# What Does a Helical Bacterial Surface Ask of a Nanobody?

How does a binder hold a surface that is greasy in the middle and charged around it? Our target is a four-helix bundle protein from bacteria. At the chosen site its helices present Trp113, Ala110, Met111 and Phe9, with the acids Asp106, Glu107, Glu117 and Asp121 close by, and Lys103 and Arg12 adding positive charge. A binder must cover the greasy part without leaving the polar groups unsatisfied.

Target sequence: MLEKTMTPFQNRLKKLMHQFVKYTYKVSKQFPKEELYSSVSQARRAALSVVLNYVEGYCRRRFKVKLNFYEIAYGSLGETRYLYYFALDEGWITKEGYTEAVKLADEIGAMLWSEIESVEDKADREK

Starting nanobody: QVQLVESGGGLVQAGGSLRLSCAASGRTDSIELMGWFRQAPGKERDIVAAIFHIGGNTYYADSVKGRFTISRDNAKNTVYLQMNSLKPEDTAVYYCNALYISGGLGERFHSWGQGTQVTVSS

Predicted complex (target, then binder):
């Protein structure tokens, strides 16, 4: 399993990303029914993309390739954060629900930023 | 695009305190987050703490929770790291980092400070 080869930091990060996906699936149920194939689908895809790209990057051998996937994961986190803001602005979710989502996203973002910086240092030495 | 200047490092006895500062200049309105990393001899550079520009959410590494506090003065574009209850294990070069958006494509970039030495004697 990936957990056997990951550091405690990486395992923590992946677990937070998993929690973020689960939270997004739960909260998006509060969106209007007409949004099932639009905003709900987009929010769930963006949140899932965070963890899927992180896992893809983790599994790749070359540091420059790892960095590319981690950057995509970071971008997907930003996309999901915006979708939460949009849902709040539309009145689909509460301010409490929005604040909880952003706090989790920011914790993930700080940890992913640390991983990106570490991989970037290694990628600069690659070749 | 963003320059960082660190200060506040030094030698301190175990149990003591230090306050690090990181002043940002340049295109500081594009900063997404700032934080501190540290590198002990023979070790990789590890995150210590971070603070988000918008919302002010913070992150702390487990090894410093409860002892270190990161804060931001938006008017001065300066981030502080208050380090209390220092241990010999905290000895490292501390680096400020800022993640920001720049370029015509809205790309994410980083800047590193020069590093400031923190030495905690037993």
């Amino acid at each position: 399993m990936l957990e056997k080869t990951m550091t405690p930091f990486q395992n923590r990060l992946k677990k937070l990303m998993h929690q973020f996906v689960k939270y997004t699936y739960k909260v998006s149920k509060q969106f209007p029914k007409e949004e099932l194939y639009s905003s709900v689908s987009q929010a769930r895809r963006a949140a899932l993309s965070v963890v899927l790209n992180y896992v893809e990057g983790y599994c790749r051998r070359r540091f420059k390739v790892k960095l590319n996937f981690y950057e995509i994961a970071y971008g997907s986190l930003g996309e999901t954060r915006y979708l939460y803001y949009f849902a709040l602005d539309e009145g689909w979710i509460t301010k409490e629900g929005y604040t909880e989502a952003v706090k989790l996203a920011d914790e993930i973002g700080a940890m992913l930023w640390s991983e990106i910086e570490s991989v970037e240092d290694k990628a600069d030495r690659e070749k | 695009q963003v320059q960082l200047v660190e200060s506040g490092g030094g030698l301190v006895q175990a149990g003591g305190s230090l306050r690090l500062s990181c002043a940002a200049s340049g295109r500081t309105d594009s900063i997404e987050l700032m934080g501190w990393f540290r590198q002990a001899p023979g070790k990789e550079r590890d995150i210590v703490a971070a603070i988000f520009h918008i919302g002010g959410n913070t992150y702390y590494a487990d090894s410093v929770k409860g002892r270190f506090t990161i804060s931001r003065d938006n008017a001065k574009n300066t981030v502080y790291l208050q380090m209390n209850s220092l241990k010999p294990e905290d000895t490292a070069v501390y680096y400020c980092n800022a993640l920001y958006i720049s370029g015509g494509l809205g790309e994410r970039f980083h800047s590193w400070g020069q590093g400031t030495q923190v030495t905690v004697s037993s």

Residues are numbered sequentially along each chain. Every structure and every verdict on binding below is computed, not measured at the bench.

In the starting model, binder residues Leu33, Phe37, Ile47 and Leu99 pack on target Trp113. Around them, Glu32 hydrogen-bonds to Tyr74, Asn57 to Asp106, Asn97 to Trp113 and His110 to Glu117. This design is our first template; a replacement is carried forward only when it is predicted to improve on the template.

## 1. Positions 52 and 110

If Phe52Tyr and His110Phe were the only differences from the template, would binding remain the same?

Result: No, it is predicted to decrease by a large margin, so the template stays. In CDR2, Tyr52 keeps the packing on Asp106 and adds a hydrogen bond to backbone there, but loses Ala110. In CDR3, Phe110 gives up His110's hydrogen bond to Glu117 and packs among Trp113, Ile116, Glu117 and Glu120. A likely cost is a nonpolar ring set beside two acids, though the pair is not separated.

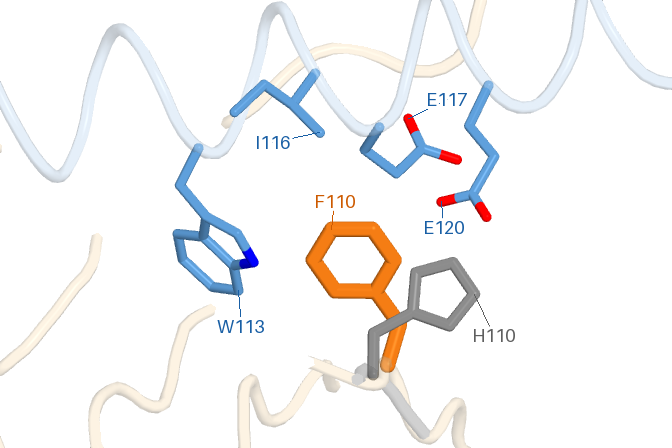
Close-up of His110Phe, old side chain gray and new one orange, with target residues Trp113, Ile116, Glu117 and Glu120 in blue. In every panel, a dashed line is a polar contact in that particular model; the text goes by what most predictions agree on, which may be fewer bonds.

## 2. Position 52 alone

Could you be kind and say whether, after Phe52Val, the binder attaches to the target better than before?

Result: No, it is predicted to attach far less well, and the template is unchanged. Phe52 packs on Asp106 and Ala110; Val52 keeps only Asp106. The smaller side chain probably covers too little of the surface. Glu32's hydrogen bond to Tyr74 also disappears from the model.

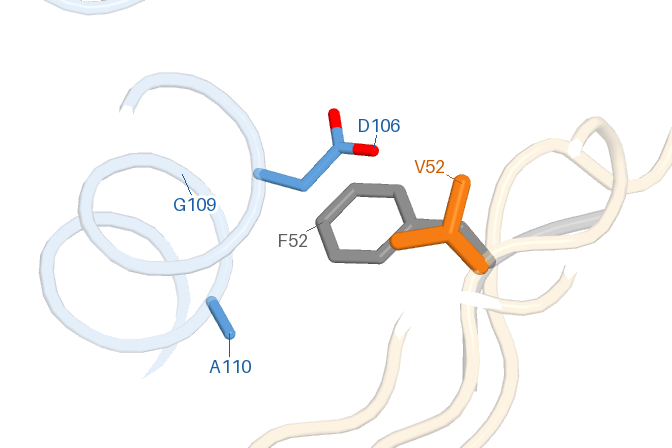
Close-up of Phe52Val with target residues Asp106, Gly109 and Ala110.

## 3. Positions 32 and 52

Rank the double replacement Glu32His and Phe52Glu against the template: which binds the target more strongly?

Result: The template is predicted to bind far more strongly, and it stays. It has Glu32 in CDR1 bonded to Tyr74, and Phe52 packed on Asp106 and Ala110. The variant's placement is too uncertain to read new contacts from. One plausible problem is Glu52's negative charge, brought towards the like charge of Asp106; His32's share remains unknown.

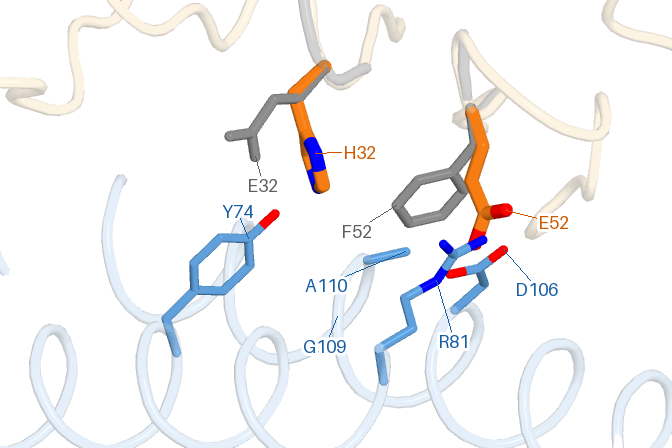
Close-up of Glu32His and Phe52Glu, the variant laid onto the earlier design's pose, with target residues Tyr74, Arg81, Asp106, Gly109 and Ala110.

## 4. Position 59

Say we engineer Tyr59Phe into the binder. Gain, loss, or no real change in binding?

Result: No real change is predicted, so the template stays. Tyr59, in CDR2, packs on Glu107, Ala110 and Met111, and Phe59 packs on the same three. The replacement removes only a hydroxyl, which seems to matter little here; the aromatic ring appears to do the work.

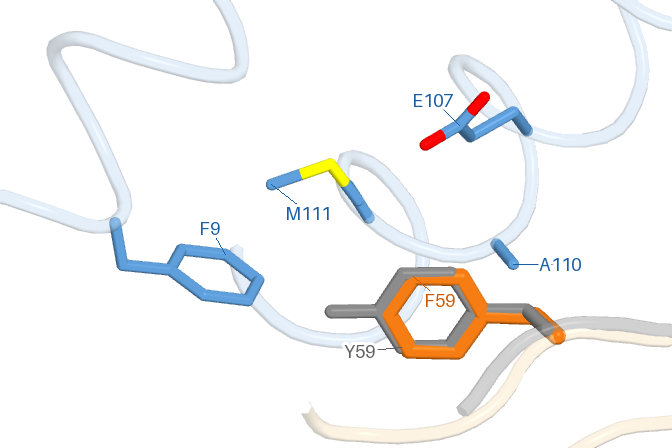
Close-up of Tyr59Phe with target residues Phe9, Glu107, Ala110 and Met111.

## 5. Position 33

Is Leu33Tyr likely to make the binder stickier toward the target?

Result: No, it is predicted to be far less sticky, and the template holds. Leu33, in CDR1, packs on Trp113. With Tyr33 the model gives no dependable arrangement, so its contacts cannot be compared. Perhaps the larger, more polar side chain suits this greasy spot poorly.

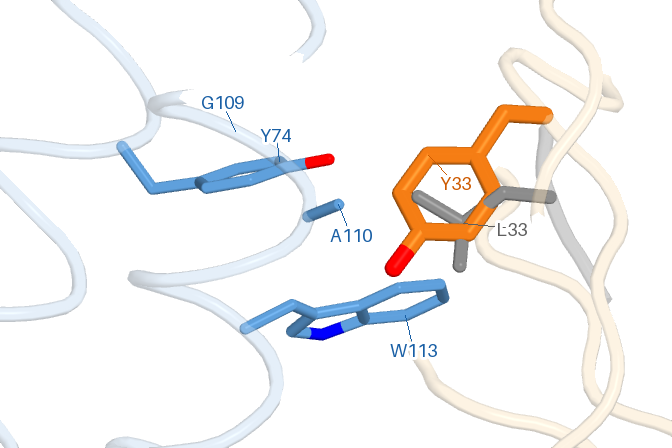
Close-up of Leu33Tyr with target residues Tyr74, Gly109, Ala110 and Trp113.

## 6. Positions 57 and 99

If Asn57Asp and Leu99Glu were the only differences from the template, would binding remain the same?

Result: No, a large decrease is predicted, and the template remains. Asn57 in CDR2 packs on and hydrogen-bonds to Asp106; Leu99 in CDR3 packs on Tyr74 and Trp113. The new interface cannot be placed reliably. Both replacements add negative charge, one near an acid and one in a greasy contact, which may explain the loss without telling us which matters more.

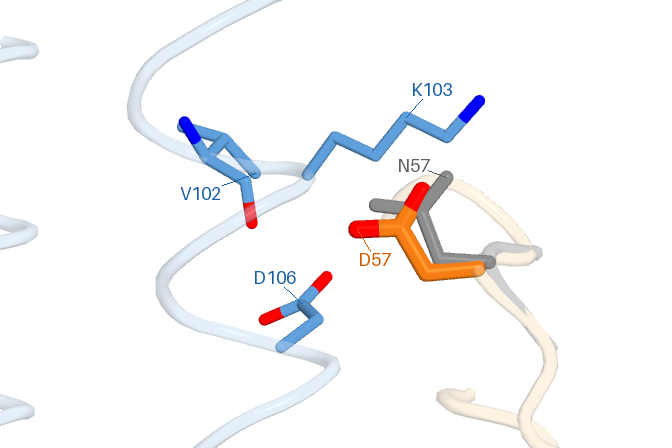
Close-up of Asn57Asp, the variant laid onto the earlier design's pose, with target residues Val102, Lys103 and Asp106.

## 7. Positions 32 and 99

Could you be kind and say whether Glu32Phe with Leu99Met attaches the binder better than before?

Result: No, the prediction is far weaker attachment, and the template stays. Met99 still packs on Tyr74 and Trp113, as Leu99 does. Phe32, however, makes only marginal contact with Tyr74 and cannot replace Glu32's hydrogen bond. Asn97 also loses its hydrogen bond to Trp113. Lost polar contacts may account for the drop, but the two replacements are not tested apart.

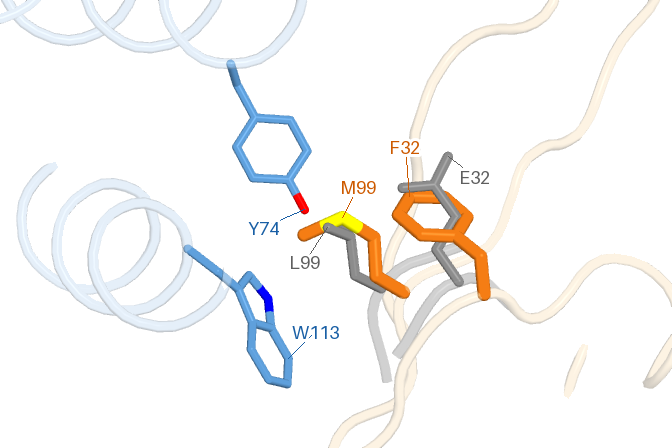
Close-up of Leu99Met and Glu32Phe with target residues Tyr74 and Trp113.

## 8. Position 99 alone

Rank Leu99Phe against the template: which binds the target more strongly?

Result: Neither; they are predicted to be about equivalent, and the template is kept. Leu99 and Phe99 both pack on Tyr74 and Trp113. Both are nonpolar, which is probably why the exchange is tolerated.

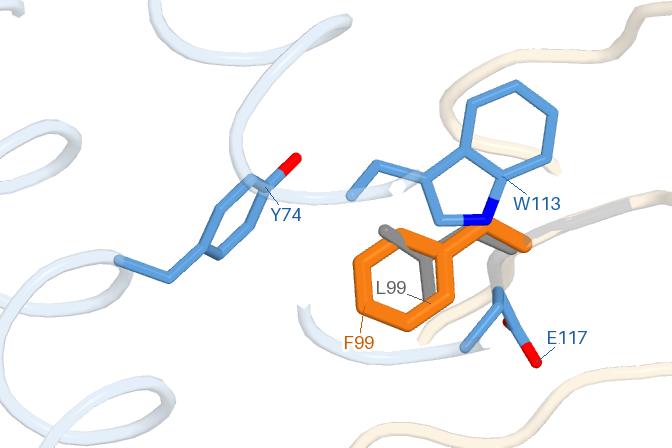
Close-up of Leu99Phe with target residues Tyr74, Trp113 and Glu117.

## 9. Positions 52 and 57

Say we engineer Phe52Tyr and Asn57Arg together. Gain, loss, or no real change?

Result: A plain loss is predicted; the template stays. Tyr52 again gains a hydrogen bond to backbone at Asp106 and loses Ala110. Arg57 exchanges Asn57's hydrogen bond for a salt bridge with Asp106, yet also packs on Lys103, where two positive charges may offset the benefit. Elsewhere, Asn97's hydrogen bond to Trp113 is gone.

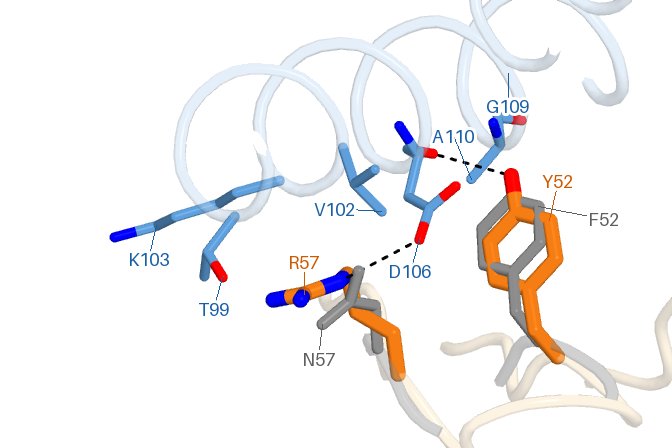
Close-up of Asn57Arg and Phe52Tyr with target residues Thr99, Val102, Lys103, Asp106, Gly109 and Ala110.

## 10. Positions 57 and 59

Is the pair Asn57Trp and Tyr59Arg likely to make the binder stickier toward the target?

Result: No, it is predicted to be far less sticky, and the template is retained. Asn57 offers Asp106 a hydrogen bond, while Tyr59 packs on Glu107, Ala110 and Met111. No trustworthy pose emerges for the variant. Trp57 cannot offer the same polar match as Asn57, and Arg59 gives up the aromatic ring; either could contribute.

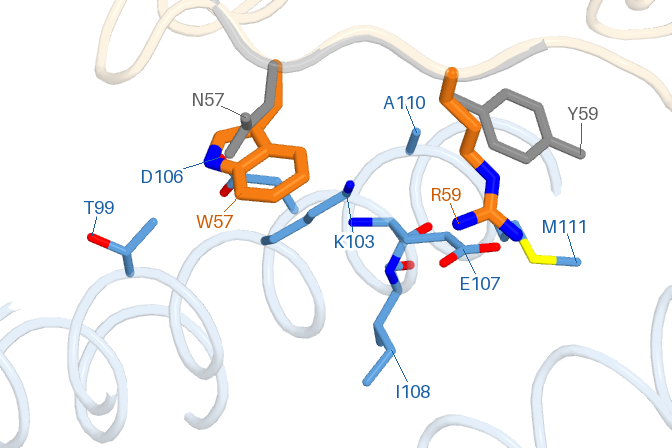
Close-up of Tyr59Arg and Asn57Trp, the variant laid onto the earlier design's pose, with target residues Thr99, Lys103, Asp106, Glu107, Ile108, Ala110 and Met111.

## 11. Positions 103 and 104

If Gly103Pro and Gly104Glu were the only differences from the template, would binding remain the same?

Result: No, it is predicted to increase, and the variant becomes the template. Neither these CDR3 glycines nor their replacements make a steady contact with the target, so contacts do not explain the gain. Proline is more rigid than glycine and may steady the loop, but the pair is tested only together.

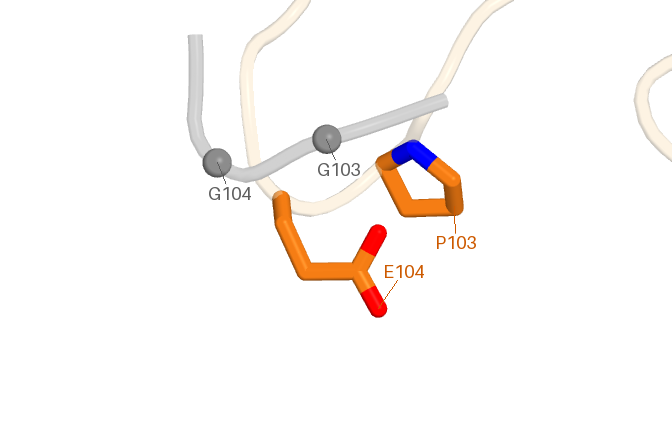
Close-up of Gly103Pro and Gly104Glu, the old binder laid onto the new pose, with no target residue close enough to be drawn.

## 12. Position 33 again

Could you be kind and say whether, after Leu33Ile, the binder attaches better than before?

Result: Yes, better attachment is predicted, and Ile33 joins the template. Both side chains pack on Trp113, and both are nonpolar and equal in size. The benefit must lie in a subtler difference of shape or fit that the listed contacts do not reveal.

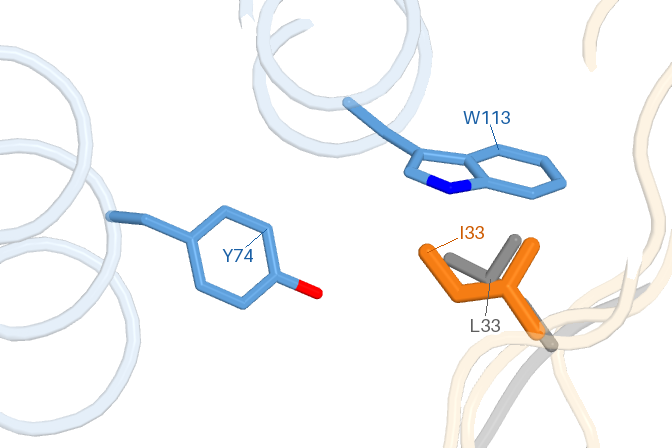
Close-up of Leu33Ile with target residues Tyr74 and Trp113.

## 13. Positions 52 and 110 again

Rank Phe52Trp with His110Ser against the template: which binds the target more strongly?

Result: The variant is predicted to be stronger, and it becomes the template. Trp52 packs on Asp106 and Gly109 and hydrogen-bonds to backbone at Asp106, while Phe52's contact with Ala110 is lost. Ser110 keeps the hydrogen bond to Glu117 but not the packing. Ile33 now reaches Ala110, and Phe37 no longer packs on Glu117. Trp52's broad ring with a polar edge plausibly helps, though credit cannot be divided between the two.

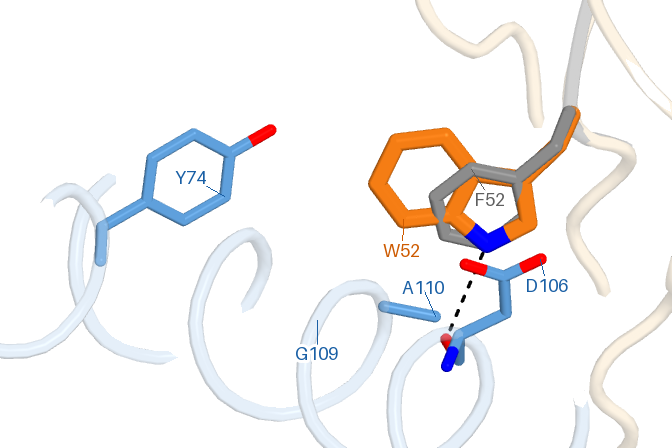
Close-up of Phe52Trp with target residues Tyr74, Asp106, Gly109 and Ala110.

## 14. Positions 34 and 57

Say we engineer Met34Ile and Asn57His. Gain, loss, or no real change?

Result: A large loss is predicted, so the template stays. Residue 34, in CDR1, has only slight contact with Trp113 either way. His57 keeps the hydrogen bond to Asp106 and adds packing on Val102. Yet Ile33 loses Ala110 and Trp52 loses Gly109, so the bulkier His57 may disturb its surroundings; Met34Ile could also contribute.

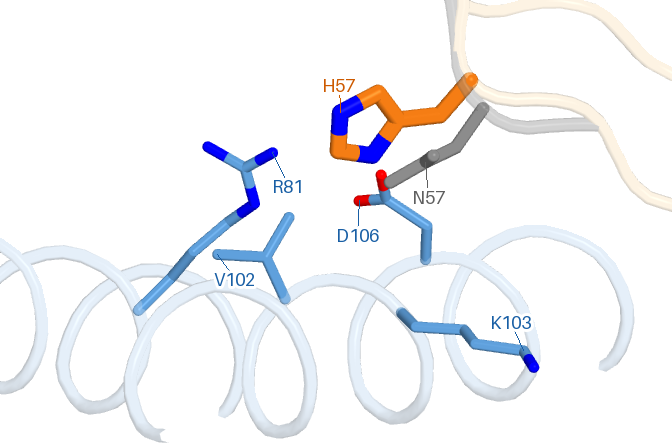
Close-up of Asn57His with target residues Arg81, Val102, Lys103 and Asp106.

## 15. Position 99 once more

Is Leu99Ile likely to make the binder stickier toward the target?

Result: No, it is predicted to be far less sticky, and the template stands. Leu99 now packs on Trp113 alone. Ile99 yields no reliable pose, so the contacts give no explanation. Being nonpolar is evidently not enough here; the side chain's branching may matter.

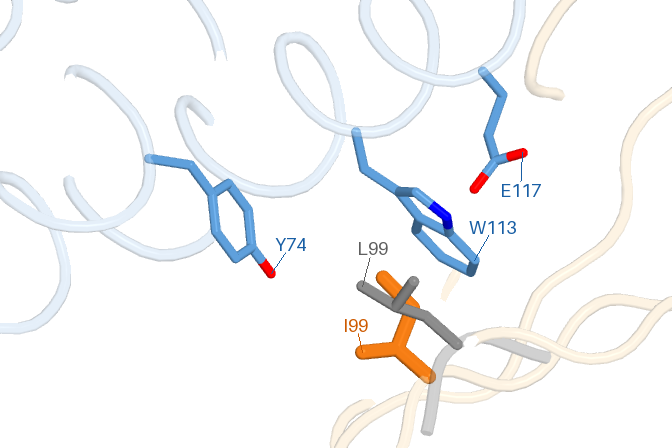
Close-up of Leu99Ile with target residues Tyr74, Trp113 and Glu117.

## What this target wants from a binder

The best design is the template from step 13, carrying Leu33Ile, Phe52Trp, Gly103Pro, Gly104Glu and His110Ser. It is predicted to bind far better than the starting nanobody.

Best design: QVQLVESGGGLVQAGGSLRLSCAASGRTDSIEIMGWFRQAPGKERDIVAAIWHIGGNTYYADSVKGRFTISRDNAKNTVYLQMNSLKPEDTAVYYCNALYISPELGERFSSWGQGTQVTVSS

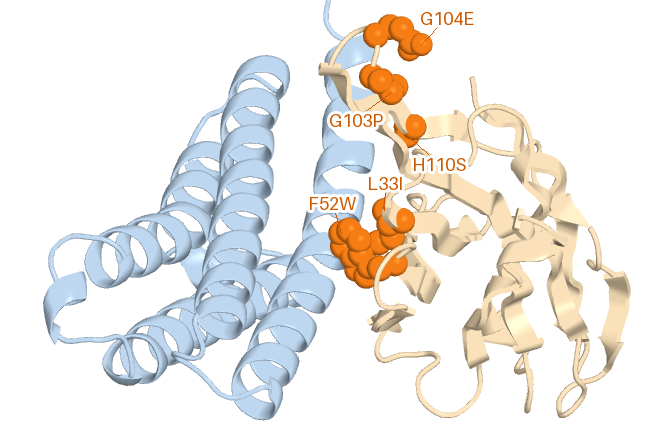
The whole complex, target pale blue and binder pale orange, with the side chains that differ from the start as orange spheres.

The predictions favor a greasy core over Trp113. Position 33 wants Ile over Leu, and Tyr does badly. Position 99 accepts Leu or Phe, but not Ile; Glu fails there in company. Position 59 needs an aromatic ring, Tyr or Phe, over Ala110 and Met111.

Around that core, polarity has to match. At 52, a large aromatic side chain is favored: Trp appears in the best design, Val is clearly poor, and Tyr fares badly in both pairs that include it, despite its hydrogen bond. At 57, Asn beside Asp106 outlasts Asp, Arg, Trp and His, though each is tested only with a partner. Glu32 facing Tyr74 and a small hydrogen-bonding residue at 110 facing Glu117 also look worth keeping, with the same caution.

What should a designer avoid? Probably negative charge near Asp106, and greasy bulk beside Glu117. Nor does one added hydrogen bond or salt bridge guarantee a gain, if neighboring contacts are lost. Finally, loop positions that never touch the target, such as 103 and 104, still deserve attention.